# Side-chain replacements in a minibinder against a plasmid stabilization protein

Target, a plasmid stabilization protein from Campylobacterales (possibly a single domain of it): MLDKIVRSSEFKDNLSKILLYIAKDSKNRANSFKNSLKKELDELTFMPLKYRQSIYFNQENIRDFIFKGYCIPYVIDEINERVILLDIIKWEKR

Starting binder, 88 residues: DDDDDDADSLLYRLFKTKDPEERQRILARAARAFLKKHPAFAASGGAGDLSGYSPKTRRKIRLQYRILKVYAEENPALRALMREIVAQ

Predicted starting complex, target first:
């Protein structure tokens, strides 16, 4: 259905920091985190509505994927046939 | 003009608009509306204090800004516009 995943600079930078943080504890856990995340994100091109609509916006196009204690807000940019990953940040109850 | 513009409404329109020139105009209007509403936050480059807002509203403001920044990464005119507004 959708053609590709666009990763913002914030997403790339923060994911790198998260992977380094996990790798200080266990390289195996960092690899597992990376591989599991990649698998889930690759599915977004087929099922972009899989994860919950953002509770902050009244729009179907802005979604939050919660993964292993992190939040990945993303936009379904359907007109351009893509998903845009906006960030990855520690998921903390507000 | 942008008198009654709301960044949420404009972003909603953006996701439903196919014409590239109209998308560019909507992005510019959304950026203006957001930056005029949140000048201190924008001046800090998105690191600024939003303690005057509820946690839910802070999250929304940060997400609006992130969406605009992602489009600005691929849109030099939008990037230049946003810098110009912040400098005022």
């Amino acid at each position: 259905m959708l053609d590709k995943i666009v990763r913002s600079s914030e997403f790339k930078d923060n994911l790198s920091k998260i992977l380094l943080y996990i790798a200080k504890d266990s390289k195996n856990r960092a690899n597992s985190f990376k591989n599991s995340l990649k698998k889930e994100l690759d599915e977004l091109t087929f099922m972009p509505l899989k994860y919950r609509q953002s509770i902050y916006f009244n729009q179907e196009n802005i979604r939050d994927f919660i993964f292993k204690g992190y939040c990945i807000p993303y936009v379904i940019d359907e007109i351009n046939e893509r998903v845009i990953l906006l960030d990855i940040i520690k998921w903390e109850k507000r | 003009d942008d008198d009654d513009d709301d960044a949420d409404s404009l972003l909603y329109r953006l996701f439903k608009t196919k014409d590239p020139e109209e998308r560019q105009r909507i992005l510019a209007r959304a950026a203006r509306a957001f930056l005029k509403k949140h000048p201190a936050f924008a001046a800090s480059g998105g690191a600024g204090d939003l303690s005057g807002y509820s946690p839910k509203t802070r999250r929304k403001i940060r997400l609006q800004y992130r969406i605009l920044k992602v489009y600005a990464e691929e849109n030099p005119a939008l990037r230049a516009l946003m810098r110009e507004i912040v400098a005022q």

The site combined target strands, including V75, D77, R82 and I84, with neighboring loops and short helical stretches. The binder's fourth helix ran from target Y56 and F57 toward S8 and R82, while its first two helices reached target Q59, N61 and D77. All structures and binding effects here were computed, not measured, and may be mistaken.

Each step was compared with the template, the best design up to that point. Replacements always refer to the binder.

## Step 1: K56L

Binder K56, in helix 4, lay against target Y56. With leucine there, predicted affinity was essentially unchanged, and the starting design remained the template. Leucine touched both I55 and Y56 of the target, suggesting that a hydrocarbon side chain could stand in for lysine.

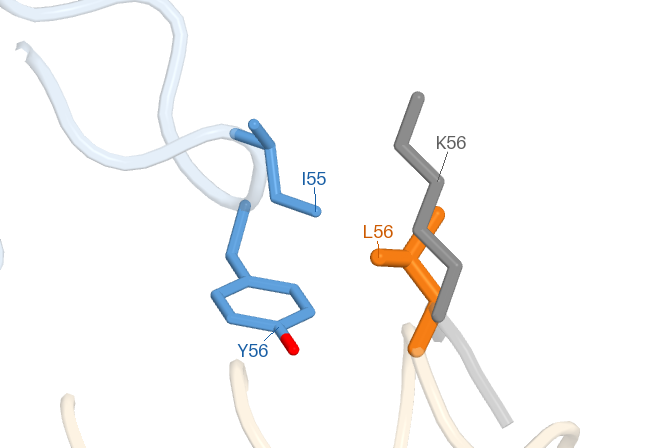
K56L beside target I55 and Y56, with the old side chain in gray, the new one in orange and target residues in blue. The close-ups each come from a single predicted structure, whose polar contacts are dashed; the description keeps to bonds found in a majority of the models.

## Step 2: Q64S

Binder Q64, also in helix 4, rested on the ring of target F57. The serine variant was a comparable predicted binder and was set aside. Its short side chain only grazed F57, so the fuller contact probably contributed little.

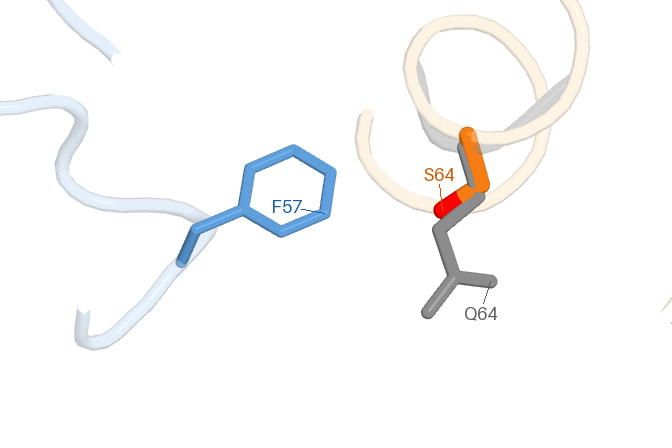
Q64S near target F57.

## Step 3: R59Q

The long side chain of binder R59, in helix 4, touched target Y56 and I89. Glutamine left predicted affinity about level and was not adopted. It kept Y56 but lost I89, a contact that appeared dispensable.

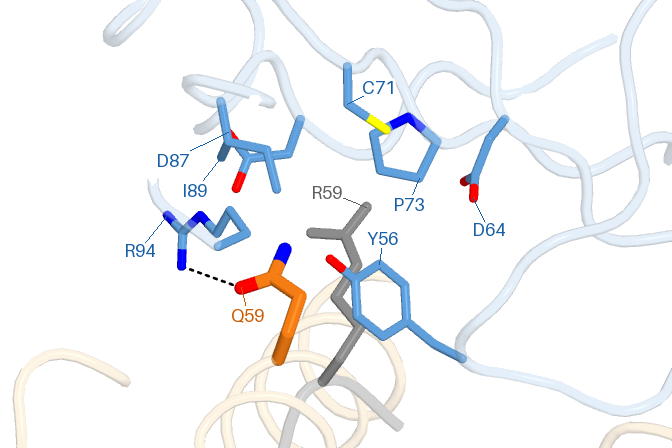
R59Q among target residues including Y56, D87 and I89.

## Step 4: Y71F

Binder Y71, in helix 4, formed a hydrogen bond with target D77 and leaned on I84. Removing its hydroxyl made little difference to predicted affinity, and tyrosine stayed. Phenylalanine merely brushed target D77, R82 and I84. Elsewhere, binder F15 traded target Q59 and I62 for D77, and binder D8 left F57. The hydrogen bond did not seem essential.

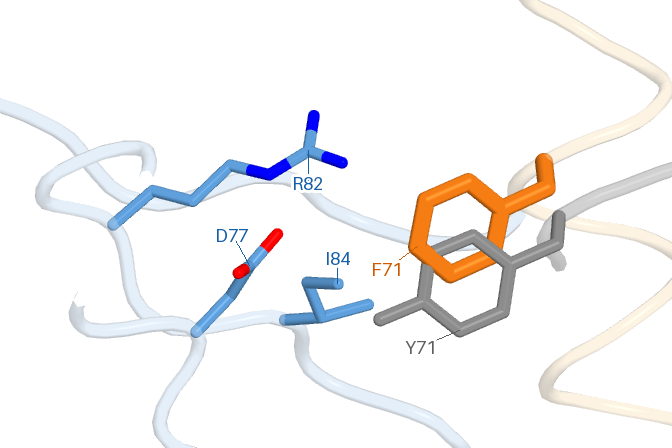
Y71F with target D77, R82 and I84.

## Step 5: F15Y

In helix 1, binder F15 sat among target Q59, N61, I62 and V75. Tyrosine gave neither a better nor a poorer predicted binder, so the template stood. The new ring touched target E60, N61 and I76, which suggested that this surface could accommodate an aromatic group in more than one way.

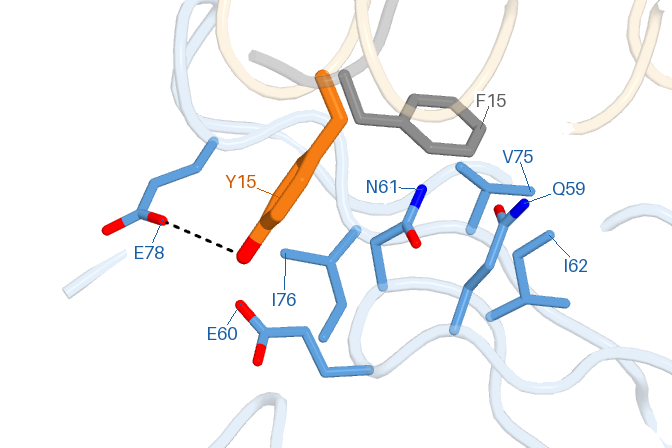
F15Y near target E60, N61, V75 and I76.

## Step 6: K69I

Binder K69, in helix 4, had no lasting contact with the target. Predicted affinity held steady with isoleucine, which was not retained. It only skimmed target E10, probably burying too little surface to matter.

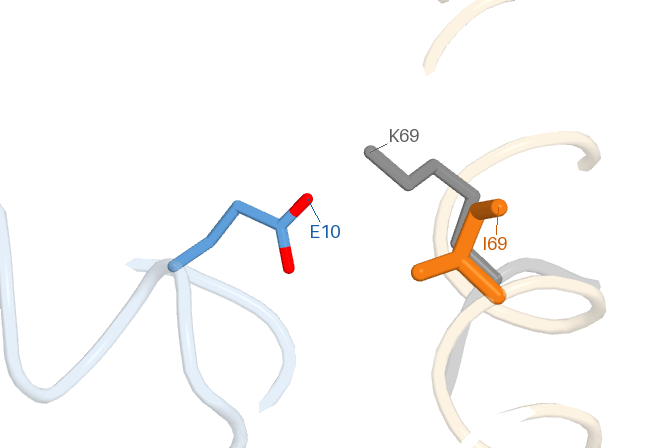
K69I near target E10.

## Step 7: R59S

Serine cut back the binder arginine that spanned target Y56 and I89. The result was a similar predicted binder, and R59 stayed. Like glutamine, serine kept only the Y56 contact, further evidence that neither length nor charge was critical here.

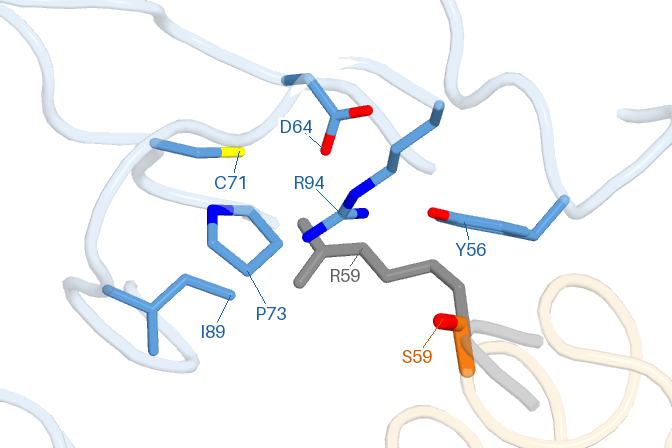
R59S among target residues including Y56, P73 and I89.

## Step 8: R66T

Binder R66, in helix 4, touched target E10 and D87 and formed a salt bridge with the latter. Predicted affinity increased with threonine, and this variant became the template. T66 lay against target E10 and L86; the salt bridge was gone, as was the contact between binder D8 and target F57.

A compact side chain with a methyl group may have fitted better beside the nonpolar L86. An exposed salt bridge can also be worth little, because forming it displaces water and restrains a flexible side chain.

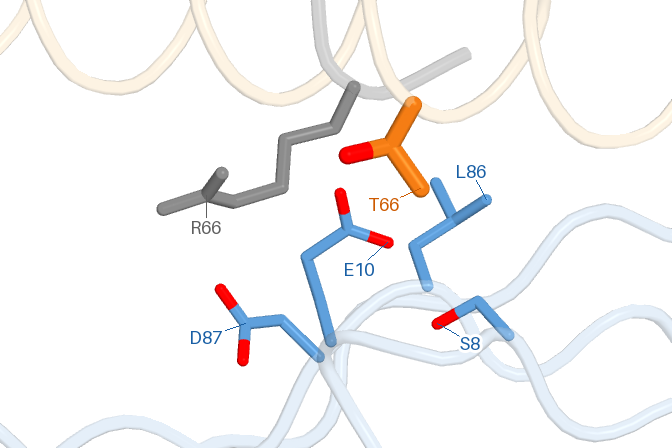
R66T with target S8, E10, L86 and D87.

## Step 9: R59M

In the new template, binder R59 formed a salt bridge with target E92 as well as touching Y56 and I89. Methionine produced no clear shift in predicted affinity and was not carried forward. It preserved the Y56 and I89 contacts without the charge, implying that the salt bridge added little.

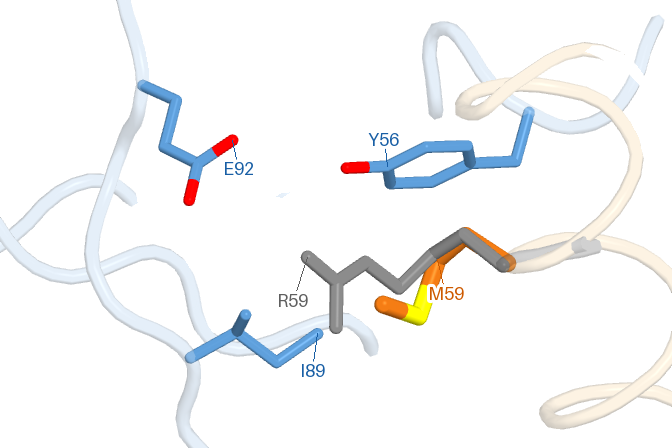
R59M with target Y56, I89 and E92.

## Step 10: K56L

Binder K56 now donated a hydrogen bond to the backbone of target I55 while resting on Y56. On this background too, the leucine variant was an equivalent predicted binder, and lysine stayed. Leucine again touched I55 and Y56, perhaps making up in nonpolar contact for the lost bond.

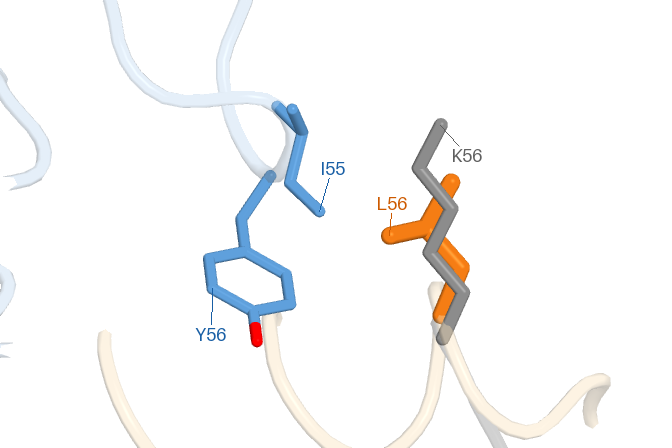
K56L beside target I55 and Y56.

## Step 11: K18R

Binder K18, in the loop after helix 1, leaned on target I79. Arginine left predicted affinity much as it was and was not kept. It made the same contact, as might be expected of another long, basic side chain. A salt bridge also appeared between binder K16 and target E60, without evident benefit.

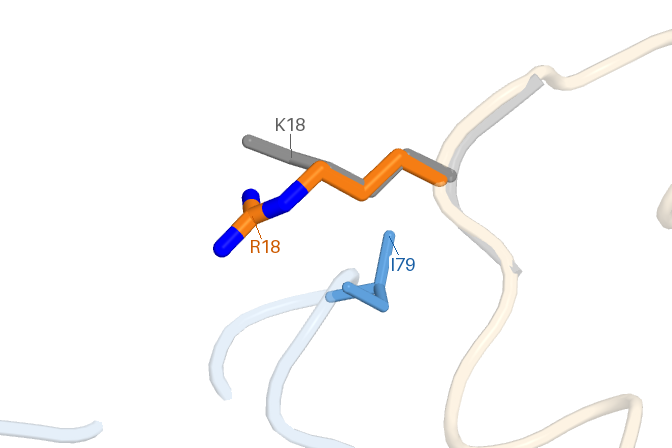
K18R beside target I79.

## Step 12: K36R

Binder K36, in helix 2, made no persistent contact with the target. No appreciable change in predicted affinity followed its replacement with arginine, and the template stood. Arginine did not engage the target either, which probably explained the result.

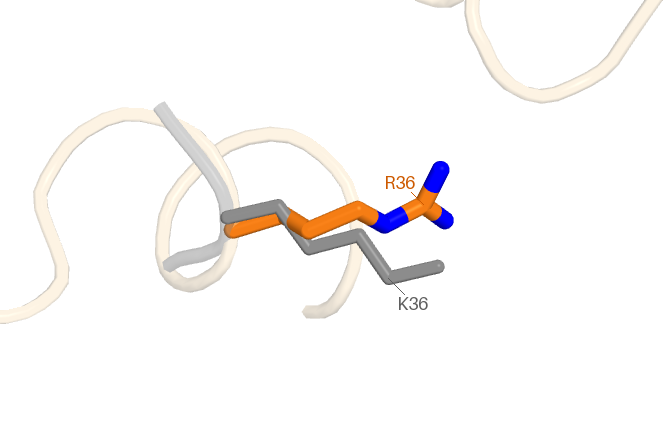
K36R, with no target residue close enough to be drawn.

## Step 13: E73R

Binder E73, in helix 4, had initially formed a hydrogen bond with target S9 but had no steady partner in this template. Reversing its charge gave a comparable predicted binder, which was set aside.

Arginine formed a hydrogen bond to the backbone of target R7 but approached the positively charged target K12, so attraction and repulsion may have canceled. Binder K16 also paired with target E60, and binder T66 gained a hydrogen bond to E10.

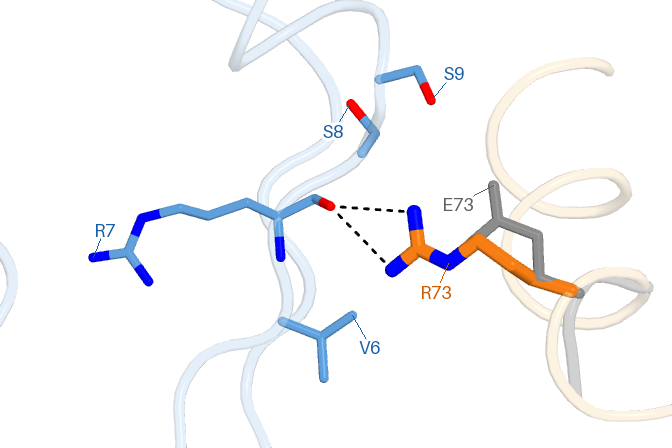
E73R near target V6, R7, S8 and S9.

## Step 14: K60F

Binder K60, in helix 4, lay across target Y56 and F57. Predicted affinity was about the same with phenylalanine, and lysine remained. The ring touched only F57, and apparently offered no more than the flexible hydrocarbon stem of lysine had.

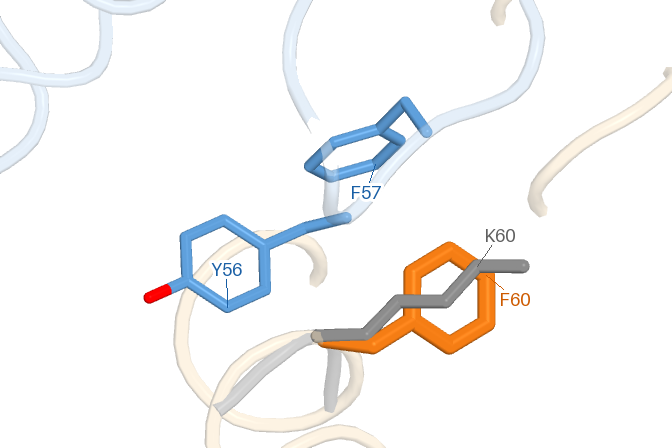
K60F beside target Y56 and F57.

## Step 15: E74Q

Binder E74, in helix 4, formed a salt bridge with target R82. Its neutral counterpart, glutamine, left predicted affinity nearly unchanged and was not adopted. Q74 found no stable partner, while binder T66 gained a hydrogen bond to target E10 and binder Y71 settled against D77. Either the salt bridge was worth little or these adjustments compensated for it.

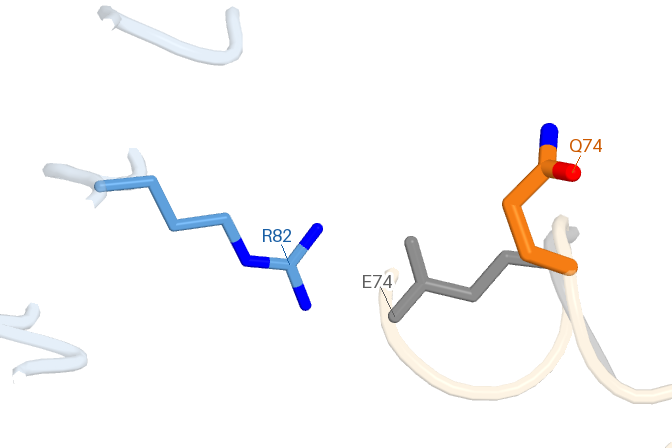
E74Q near target R82.

## Step 16: R23K

In helix 2, binder R23 formed a salt bridge with target D77 and rested against I79. Lysine gave a poorer predicted binder, so the template kept arginine. K23 lost both interactions and only brushed target N80, although binder Y71 gained contact with I84. Positive charge alone seemed insufficient; the shorter, narrower side chain may have been less able to engage this patch.

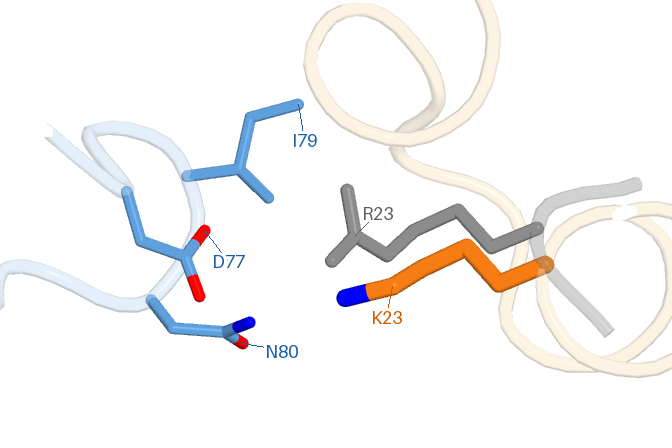
R23K with target D77, I79 and N80.

## Step 17: R23F

Phenylalanine next replaced the same binder arginine, with its salt bridge to target D77 and its contact with I79. This variant was a better predicted binder and became the template, with T66 carried along.

F23 lay against target I79 and made no salt bridge. Binder P20 also met I79, while binder K18 withdrew from it. Binder F15 gained a backbone hydrogen bond with target N61, and binder Y71 moved against D77. Together with the lysine result, this suggested that covering the hydrophobic I79 mattered more than supplying a charge: arginine touched it, lysine did not, and a nonpolar ring probably suited it best of the three.

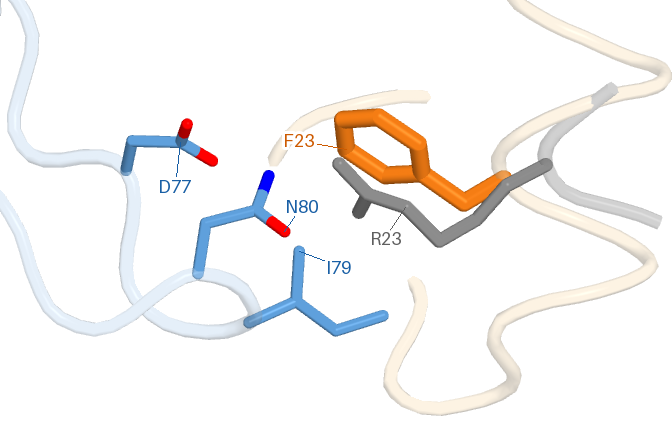
R23F with target D77, I79 and N80.

## Step 18: Q64M

Binder Q64 still rested on target F57. Predicted affinity stayed about level with methionine, which was not retained. Methionine kept the F57 contact, while the backbone hydrogen bond between binder F15 and target N61 disappeared. As with serine earlier, the position seemed tolerant of different side chains.

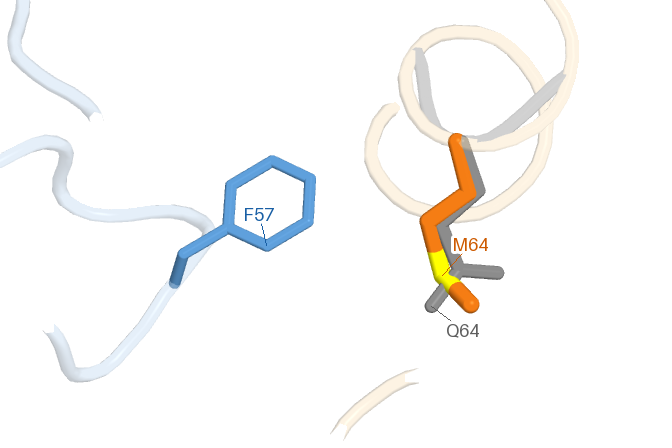
Q64M beside target F57.

## Step 19: K69R

In this template, binder K69 formed a salt bridge with target E10. The arginine variant was an equally good predicted binder, and lysine stayed. Arginine made the same salt bridge, suggesting that either basic group could serve.

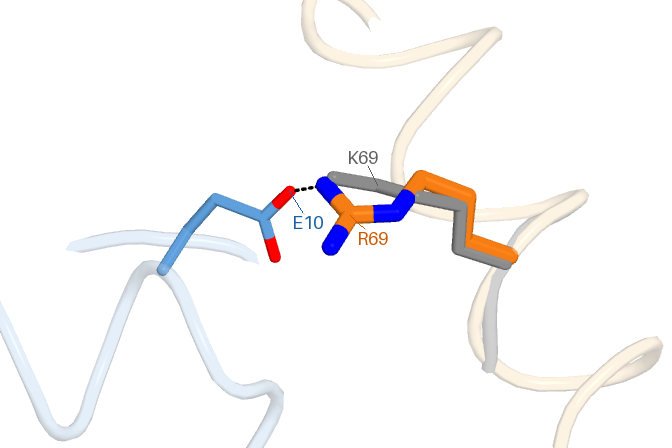
K69R beside target E10.

## The final design

The best design carried R23F/R66T: DDDDDDADSLLYRLFKTKDPEEFQRILARAARAFLKKHPAFAASGGAGDLSGYSPKTRRKIRLQYTILKVYAEENPALRALMREIVAQ

It was a far better predicted binder than the starting design, and its interface was modelled with confidence.

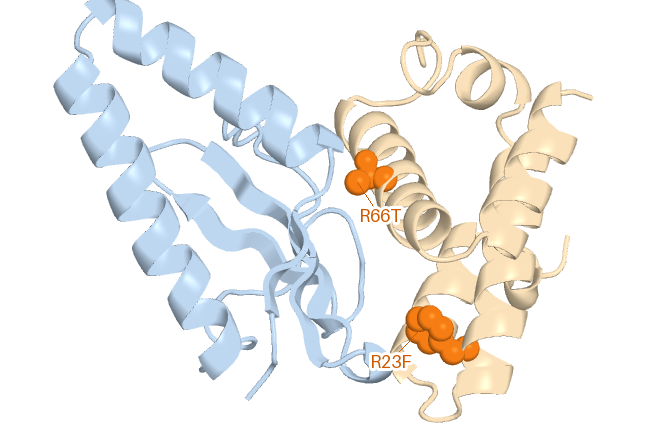
The final complex, with the target in pale blue, the binder in pale orange and the side chains that differ from the start as orange spheres.

## What the predictions favored for this target

The predictions favored an aromatic ring at binder position 23, against target I79, and a compact threonine at position 66, beside target E10 and L86. In the final model, T66 also formed a hydrogen bond with E10. Both gains came from replacing a salt-bridging arginine with an uncharged residue that met a hydrophobic side chain on the target.

Binder L63, I67 and V70 formed the nonpolar center of the helix 4 interface, together covering target Y56, F57, P73, V75, I84 and L86. They were never varied, so their importance was inferred from the models alone. Aromatic residues at binder positions 15 and 71 lay near target N61 and D77, respectively, and either phenylalanine or tyrosine was tolerated at each.

Binder positions 18, 56, 59, 60, 64, 69, 73 and 74 accepted the replacements tried without a clear change in predicted affinity, so adding hydrophobic bulk or adjusting charge there offered little. The predictions argued against lysine at position 23, against preserving a salt bridge for its own sake, and against expecting much from a position such as 36 that did not reach the target.